# Mutating a minibinder against a Nitrospirota nucleotidyl transferase domain protein

Our target was a polymerase nucleotidyl transferase domain-containing protein from Nitrospirota, possibly just one domain of it: MATVKQADLAALEIGKKFAERIHALFPDAKVLLYGSAARGEMEEFSDIDIYVEVPDAYDIETIRTQINDIAWGVGFDNDRVIQAVVYRKSDVWDTPRRSSPFIRAVHNEGVVL

We began with this 81-residue minibinder: SKLALVRELVSNITKAAKKVSAKIPKVLSELENSVENAEDGSAEAIAKKAEKAQKRIETLLKLLGIPVPEKFSEFYYKLSQ

The two are predicted to dock like this:
């Protein structure tokens, strides 16, 4: 039985707060916690890596600004840096990016928020 | 307009700086209380608290440097044209 580190639990809790704010504005967005937090390898106070994927109907430039503002605010409130990457669904799945090591890792290791 | 973009950038920086400047004294006060109440046998525990306080302050300072809003990046790009 693997022991979950306290930092990983904190990152998950903070990530869920971020995702709640995202889904209030973009209910059909996919929000994944990835990186060291998702792997259970997070050092205390490490940045929280989050992947956000939105349907193509959204205006990506406006959404990216809103998502970055939410990440800053939630991070500030919880003494953490949230680094959110934002993609349009088709920019990932209808391009060679779907086979990139990054996209594979996010979707293999990511924790749905 | 360029002036509207600059005003918005200054507002965003000012808001972040105000929030961070309000929070740093609280972090420092908590650490100072721990040191003032310390006993010789608690030095390692106090050192851990100091390390945590330092990391919280580093995070707050990083947040001042990270929220380069997408608007600022676009603004900087537009000025370079």
């Amino acid at each position: 039985m693997a022991t979950v580190k306290q930092a990983d639990l904190a990152a998950l809790e903070i990530g869920k707060k971020f995702a709640e704010r995202i889904h209030a504005l973009f209910p059909d967005a996919k929000v994944l916690l990835y990186g060291s937090a998702a792997r259970g390898e997070m050092e205390e106070f490490s940045d929280i890596d989050i992947y956000v994927e939105v349907p193509d109907a959204y205006d990506i430039e406006t959404i990216r600004t809103q998502i970055n503002d939410i990440a800053w605010g939630v991070g500030f409130d919880n003494d953490r840096v949230i680094q959110a990457v934002v993609y349009r669904k088709s920019d990932v799945w209808d391009t060679p990016r779907r086979s990139s090591p990054f996209i594979r890792a996010v979707h293999n290791e990511g924790v749905v928020l | 307009s360029k002036l509207a973009l600059v005003r918005e950038l200054v507002s965003n920086i000012t808001k972040a700086a105000k929030k961070v400047s309000a929070k740093i004294p609280k972090v420092l006060s908590e650490l100072e209380n721990s040191v003032e109440n310390a006993e010789d046998g608690s030095a390692e525990a106090i050192a851990k608290k100091a390390e945590k306080a330092q990391k919280r302050i580093e995070t707050l300072l990083k947040l001042l440097g990270i929220p380069v809003p997408e608007k600022f990046s676009e603004f900087y790009y537009k000025l370079s044209q």

Consider the site first. The target offered aromatic Trp72 and Phe76 on a helix, and hydrophobic Phe45 and Val81 in loops. With them came many acids: Glu44, Asp47, Glu61, Asp69 and Asp79.

Every structure and binding effect here was predicted, and none was measured. A script chose the binder mutations, and each candidate was compared with the reference, the best design so far. Mutations were kept only when their candidate became the reference.

## Alanine 4 to glutamate, proline 67 to tyrosine

This pair brought a large predicted gain and became the reference. The starting design had no reliable placement on the target, but now Tyr67 rested against target Trp72, while Glu4 made no lasting contact. Replacing proline may have both steadied the binder's second helix and supplied aromatic packing, though neither mutation was tested alone.

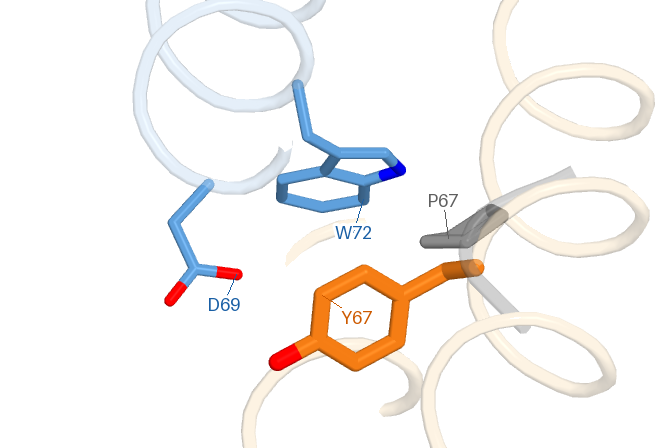
Proline 67 to tyrosine, with the old side chain gray, the new one orange, and target Asp69 and Trp72 blue. These views use one predicted model apiece and draw its polar contacts as dashes; a bond that most other predictions lack is treated as absent in the text.

## Lysine 19 to valine, lysine 62 to tyrosine

The predicted loss was large, and the binder could no longer be placed reliably. Lys19 had lain against target Phe76, while Lys62 had formed a salt bridge with target Asp47 and touched target Val81. Lysine offers both a greasy stem and a charged tip, which neither replacement could match.

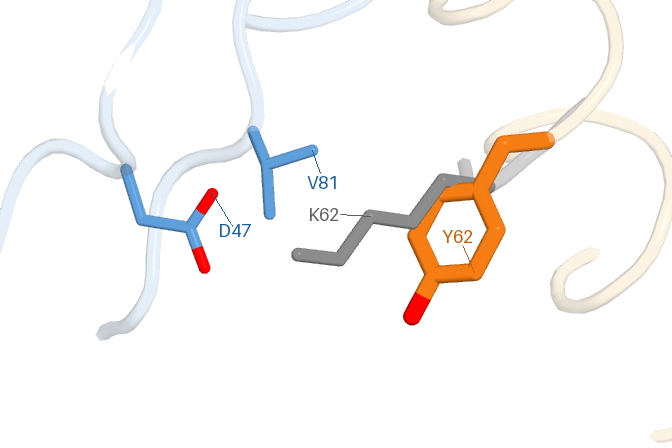
Lysine 62 to tyrosine, beside target Asp47 and Val81.

## Lysine 19 to arginine, leucine 63 to methionine

Here we saw a predicted loss. Arg19 kept target Phe76 and added a salt bridge to target Asp77. Met63, however, traded target Val81 for Gly75, and binder Thr59 left target Asp79. The altered packing perhaps outweighed the new charge pair.

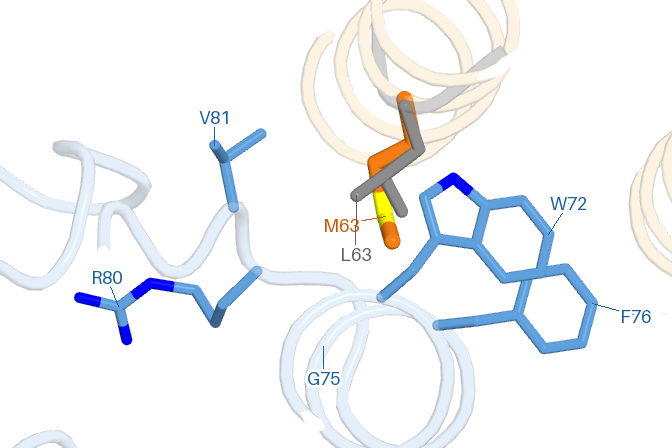
Leucine 63 to methionine, among target Trp72, Gly75, Phe76 and Val81.

## Alanine 16 to isoleucine, glutamate 74 to threonine

A large predicted loss followed. Ile16 still met target Trp72, but position 74 let go of target Thr65, and binder Ile66 of target Val81. Isoleucine may have crowded the tryptophan, and removing a negative charge near target Asp69 evidently did not compensate.

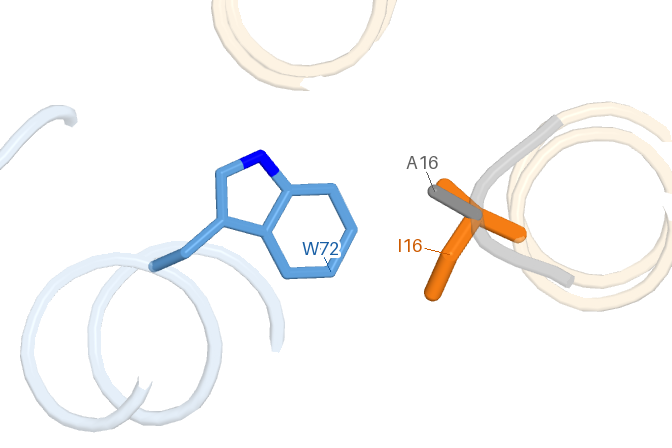
Alanine 16 to isoleucine, beside target Trp72.

## Lysine 52 to tyrosine, glutamate 70 to aspartate, lysine 71 to aspartate

These three produced a large predicted loss. Two salt bridges vanished, from Lys52 to target Glu44 and from Lys71 to target Asp69. Tyr52 found target Phe45, but neither aspartate held a contact. A more negative binder probably suited this acidic site poorly.

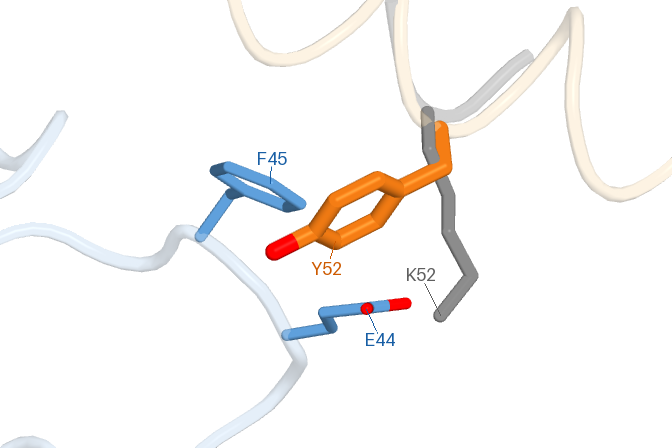
Lysine 52 to tyrosine, near target Glu44 and Phe45.

## Threonine 59 to proline, lysine 62 to arginine, glutamate 74 to valine

The outcome was a predicted loss. Pro59 and Arg62 retained their predecessors' partners, while Val74 only grazed target Thr65. Binder Glu70 gained a hydrogen bond to target Asn68 but approached target Asp69. That repulsion, or proline straining the helix, could have contributed.

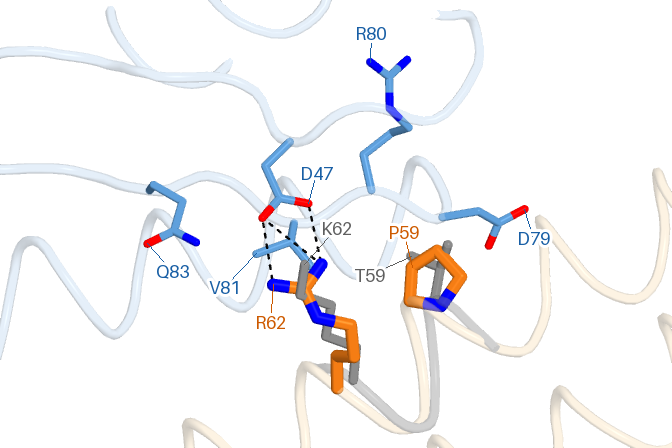
Threonine 59 to proline and lysine 62 to arginine, with target Asp47, Asp79, Arg80 and Val81.

## Lysine 19 to histidine, leucine 64 to arginine

This candidate suffered a large predicted loss, leaving no trustworthy pose. Lys19 had contacted target Phe76, and Leu64 had brushed target Trp72. Histidine's shorter reach, or a new charge beside the tryptophan, may have been unwelcome.

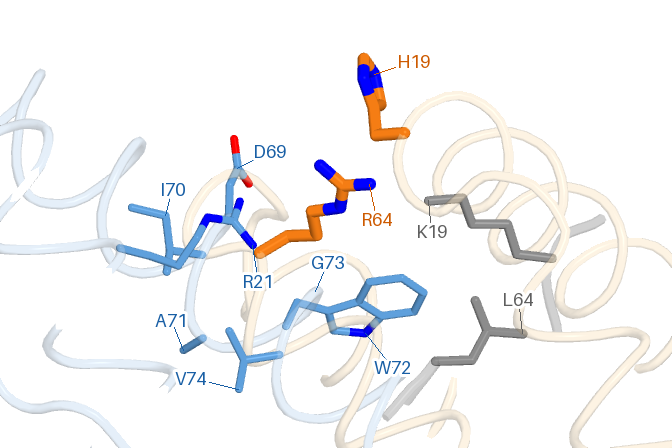
Leucine 64 to arginine and lysine 19 to histidine, overlaid on the reference's pose, with target residues including Asp69 and Trp72.

## Lysine 62 to tyrosine, lysine 71 to serine

Together these gave a large predicted loss. Tyr62 stayed against target Val81, but the salt bridges to target Asp47 and Asp69 disappeared, and binder Leu63 and Ile66 slipped off that valine. The charge pairs may have held the neighboring packing in place.

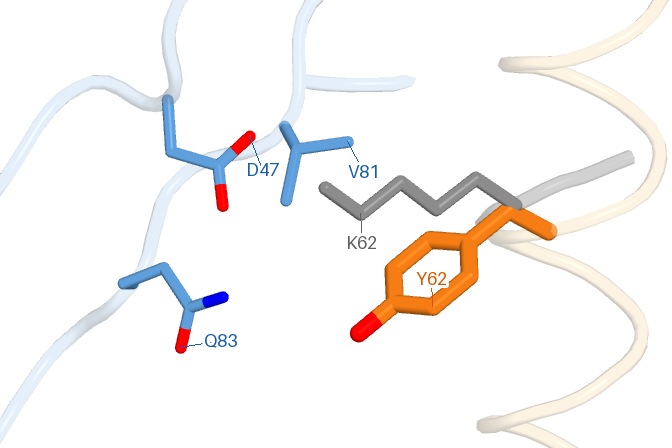
Lysine 62 to tyrosine, with target Asp47, Val81 and Gln83.

## Alanine 16 to valine, leucine 64 to lysine

The predicted loss was again large, with no dependable pose to inspect. Both original residues had bordered target Trp72, so added bulk or charge there was a plausible cause.

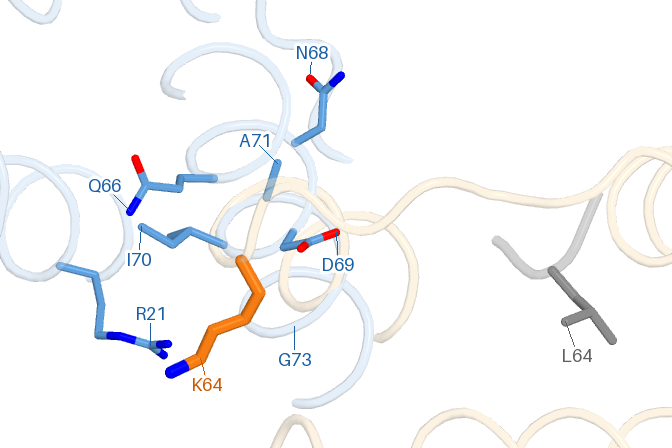
Leucine 64 to lysine, overlaid on the reference's pose, with target residues including Asn68, Asp69 and Ile70.

## Arginine 56 to threonine, leucine 63 to valine

Shortening these side chains led to a large predicted loss and an uncertain placement. Arg56 had paired with target Asp79, and Leu63 had spanned target Trp72, Phe76 and Val81. Valine probably could not reach as far, and both replacements are poorer helix formers.

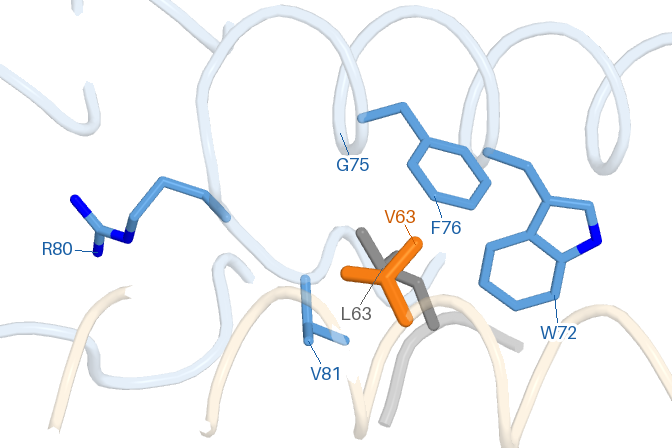
Leucine 63 to valine, among target Trp72, Phe76 and Val81.

## Alanine 16 to serine, glutamate 74 to glutamine

This pair registered a predicted loss. Ser16 kept target Trp72, and Gln74 kept target Thr65 while shedding the charge near target Asp69. Although binder Ile66 left target Val81, the contacts offered no clear explanation.

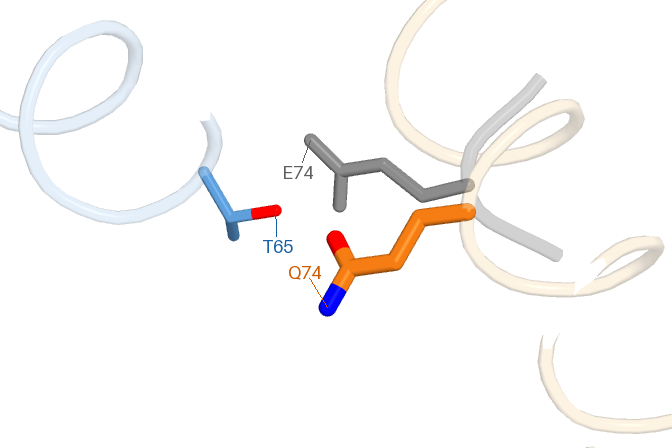
Glutamate 74 to glutamine, beside target Thr65.

## Threonine 59 to valine, tyrosine 77 to arginine

A predicted gain made this candidate the reference. Val59 preserved threonine's contacts with target Asp79 and Arg80 and also reached target Phe45. Arg77 formed a salt bridge with target Glu61, where tyrosine had merely rested. Either the hydrophobic contact or the charge pair could have helped. Binder Ile66 left target Val81 here too, suggesting that contact was dispensable.

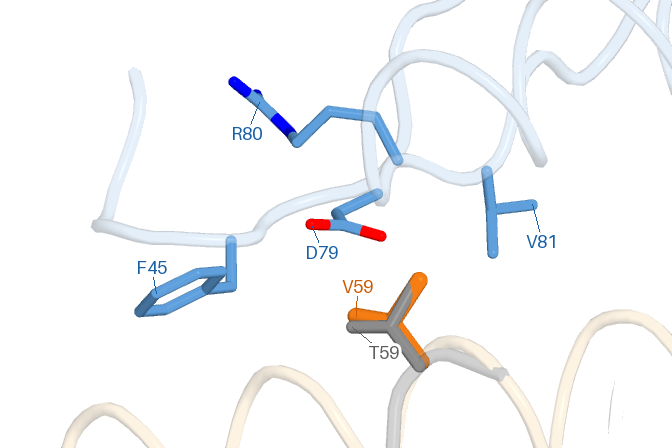
Threonine 59 to valine, with target Phe45, Asp79 and Arg80.

## Lysine 18 to glutamate, alanine 45 to serine

Predicted binding was essentially unchanged, and the reference stayed. Neither position had a steady partner on the target, before or after.

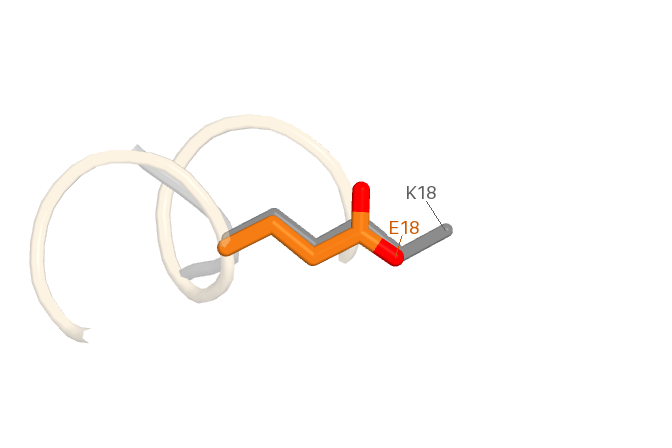
Lysine 18 to glutamate, with no target residue near enough to draw.

## Lysine 52 to arginine, glycine 65 to serine, glutamate 70 to asparagine

This trio earned a predicted gain and became the reference. Lys52 had by now only skimmed target Phe45, whereas Arg52 lay against it and bridged to target Glu44. Arginine's flat, charged end can serve a ring and an acid together, though the credit could not be assigned. Ser65 made no steady contact, and position 70 still just brushed target Asn68.

Elsewhere, binder Leu63 gained target Gly75 but lost its backbone hydrogen bond to target Trp72. Binder Val20 left that tryptophan, and binder Arg56 lost its bridge to target Asp79.

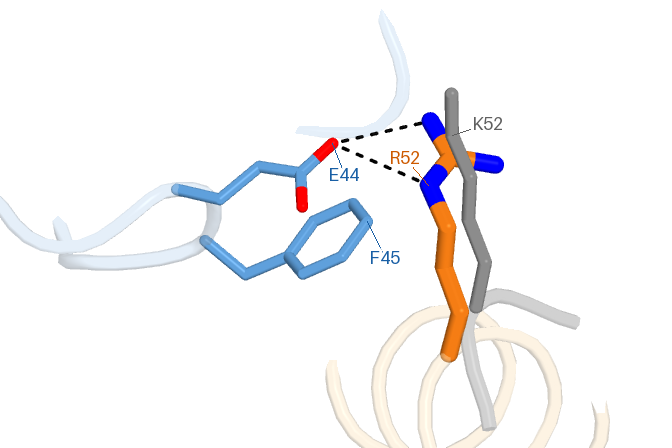
Lysine 52 to arginine, near target Glu44 and Phe45.

## Alanine 16 to valine, leucine 60 to methionine, lysine 62 to methionine

The result was a predicted loss. All three positions kept their hydrophobic partners, but Met62 could not pair with target Asp47, and binder Val20 left target Phe76. The missing charge was one likely contributor.

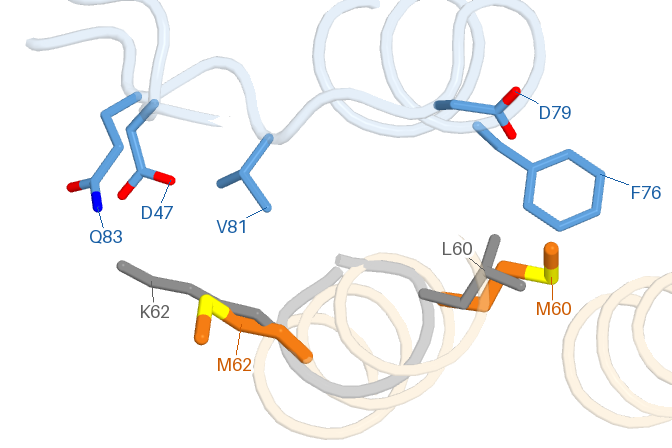
Lysine 62 to methionine and leucine 60 to methionine, with target Asp47, Phe76 and Val81.

## Valine 20 to serine, arginine 56 to tyrosine, valine 59 to leucine

With these came a large predicted loss and no convincing pose. Val20 had touched target Phe76, and both Arg56 and Val59 had met target Phe45, so packing at both rings may have suffered.

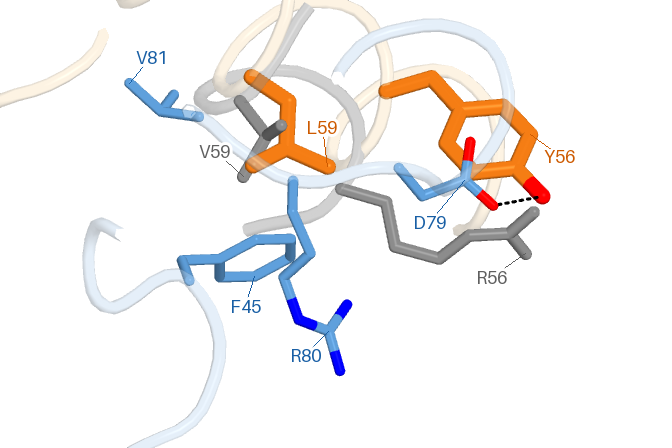
Valine 59 to leucine and arginine 56 to tyrosine, with target Phe45, Asp79 and Arg80.

## Lysine 23 to glutamate, isoleucine 66 to tyrosine

This candidate showed a predicted loss. Tyr66 settled against target Val81 and Gln83, hydrogen bonding to the latter. But Glu23 forfeited lysine's hydrogen bond to the target's Phe76 backbone and its salt bridge to target Asp79. Reversing that charge probably cost more than tyrosine returned.

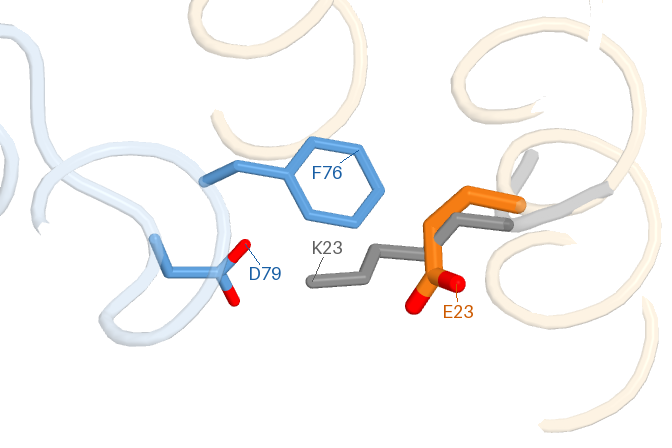
Lysine 23 to glutamate, beside target Phe76 and Asp79.

## Arginine 52 to tryptophan, lysine 71 to tyrosine

The two aromatics brought a large predicted loss. Trp52 still touched target Glu44 and Phe45, and Tyr71 hydrogen bonded to target Asp69, but both salt bridges were gone. Neutral contact with these acids seemed a poor substitute for opposite charge.

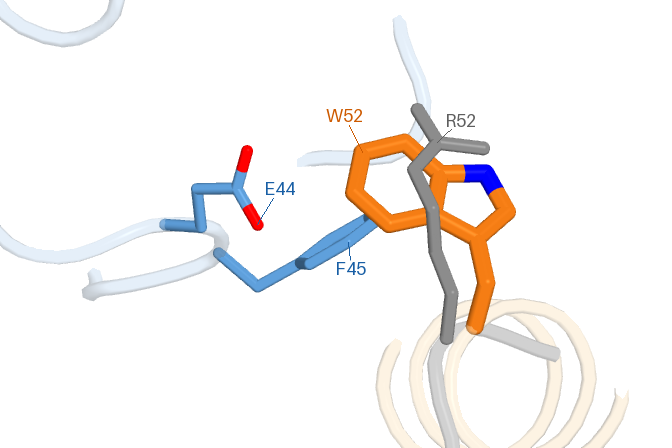
Arginine 52 to tryptophan, near target Glu44 and Phe45.

## Alanine 16 to valine, lysine 55 to alanine

A predicted loss resulted. Val16 still met target Trp72 and Ala55 still met target Phe45, while shifts elsewhere ran both ways, so the contacts did not settle why.

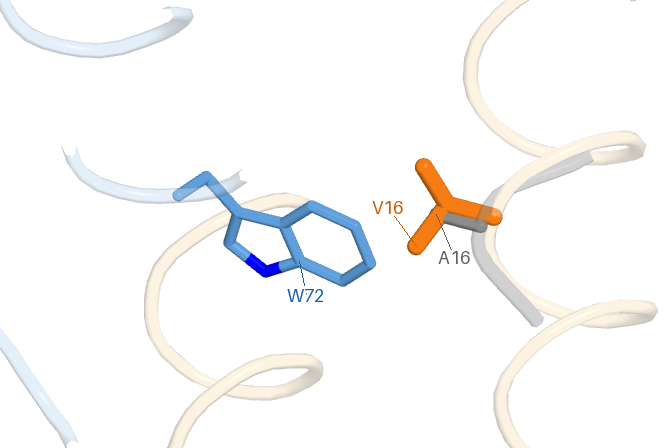
Alanine 16 to valine, beside target Trp72.

## The final design and what the target favored

The best design was the candidate that introduced Arg52, Ser65 and Asn70, having inherited Glu4, Val59, Tyr67 and Arg77. It showed a large predicted gain over the start and a confidently modelled interface.

Its sequence was: SKLELVRELVSNITKAAKKVSAKIPKVLSELENSVENAEDGSAEAIAKKAERAQKRIEVLLKLLSIYVPNKFSEFYRKLSQ

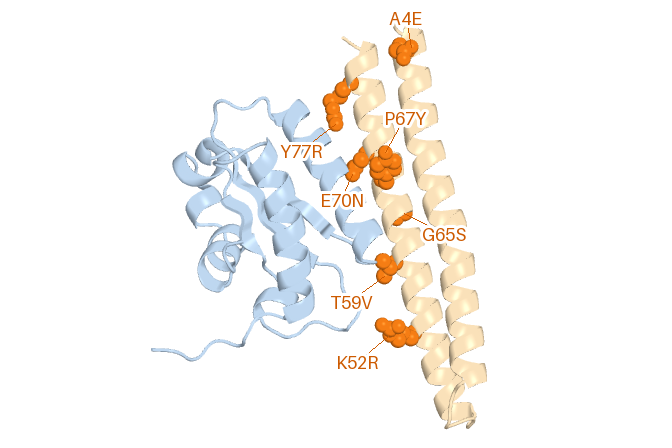
The final complex, with the target pale blue, the binder pale orange and side chains that differ from the start as orange spheres.

So what should we take away? The predictions favored a hydrophobic center: binder Ala16, Leu63, Leu64 and Tyr67 around target Trp72, binder Lys19, Val20, Leu60 and Leu63 on target Phe76, and binder Val59 on target Phe45. Around it they favored long, positive side chains, with binder Lys23, Arg52, Lys62, Lys71 and Arg77 facing target Asp79, Glu44, Asp47, Asp69 and Glu61, respectively.

Because mutations always came in groups, the cautions about single positions remained inferences. Still, the predictions went against candidates that enlarged Ala16, replaced Lys19 or Leu63, put a charge at position 64, or removed the positive charges paired with the target's acids.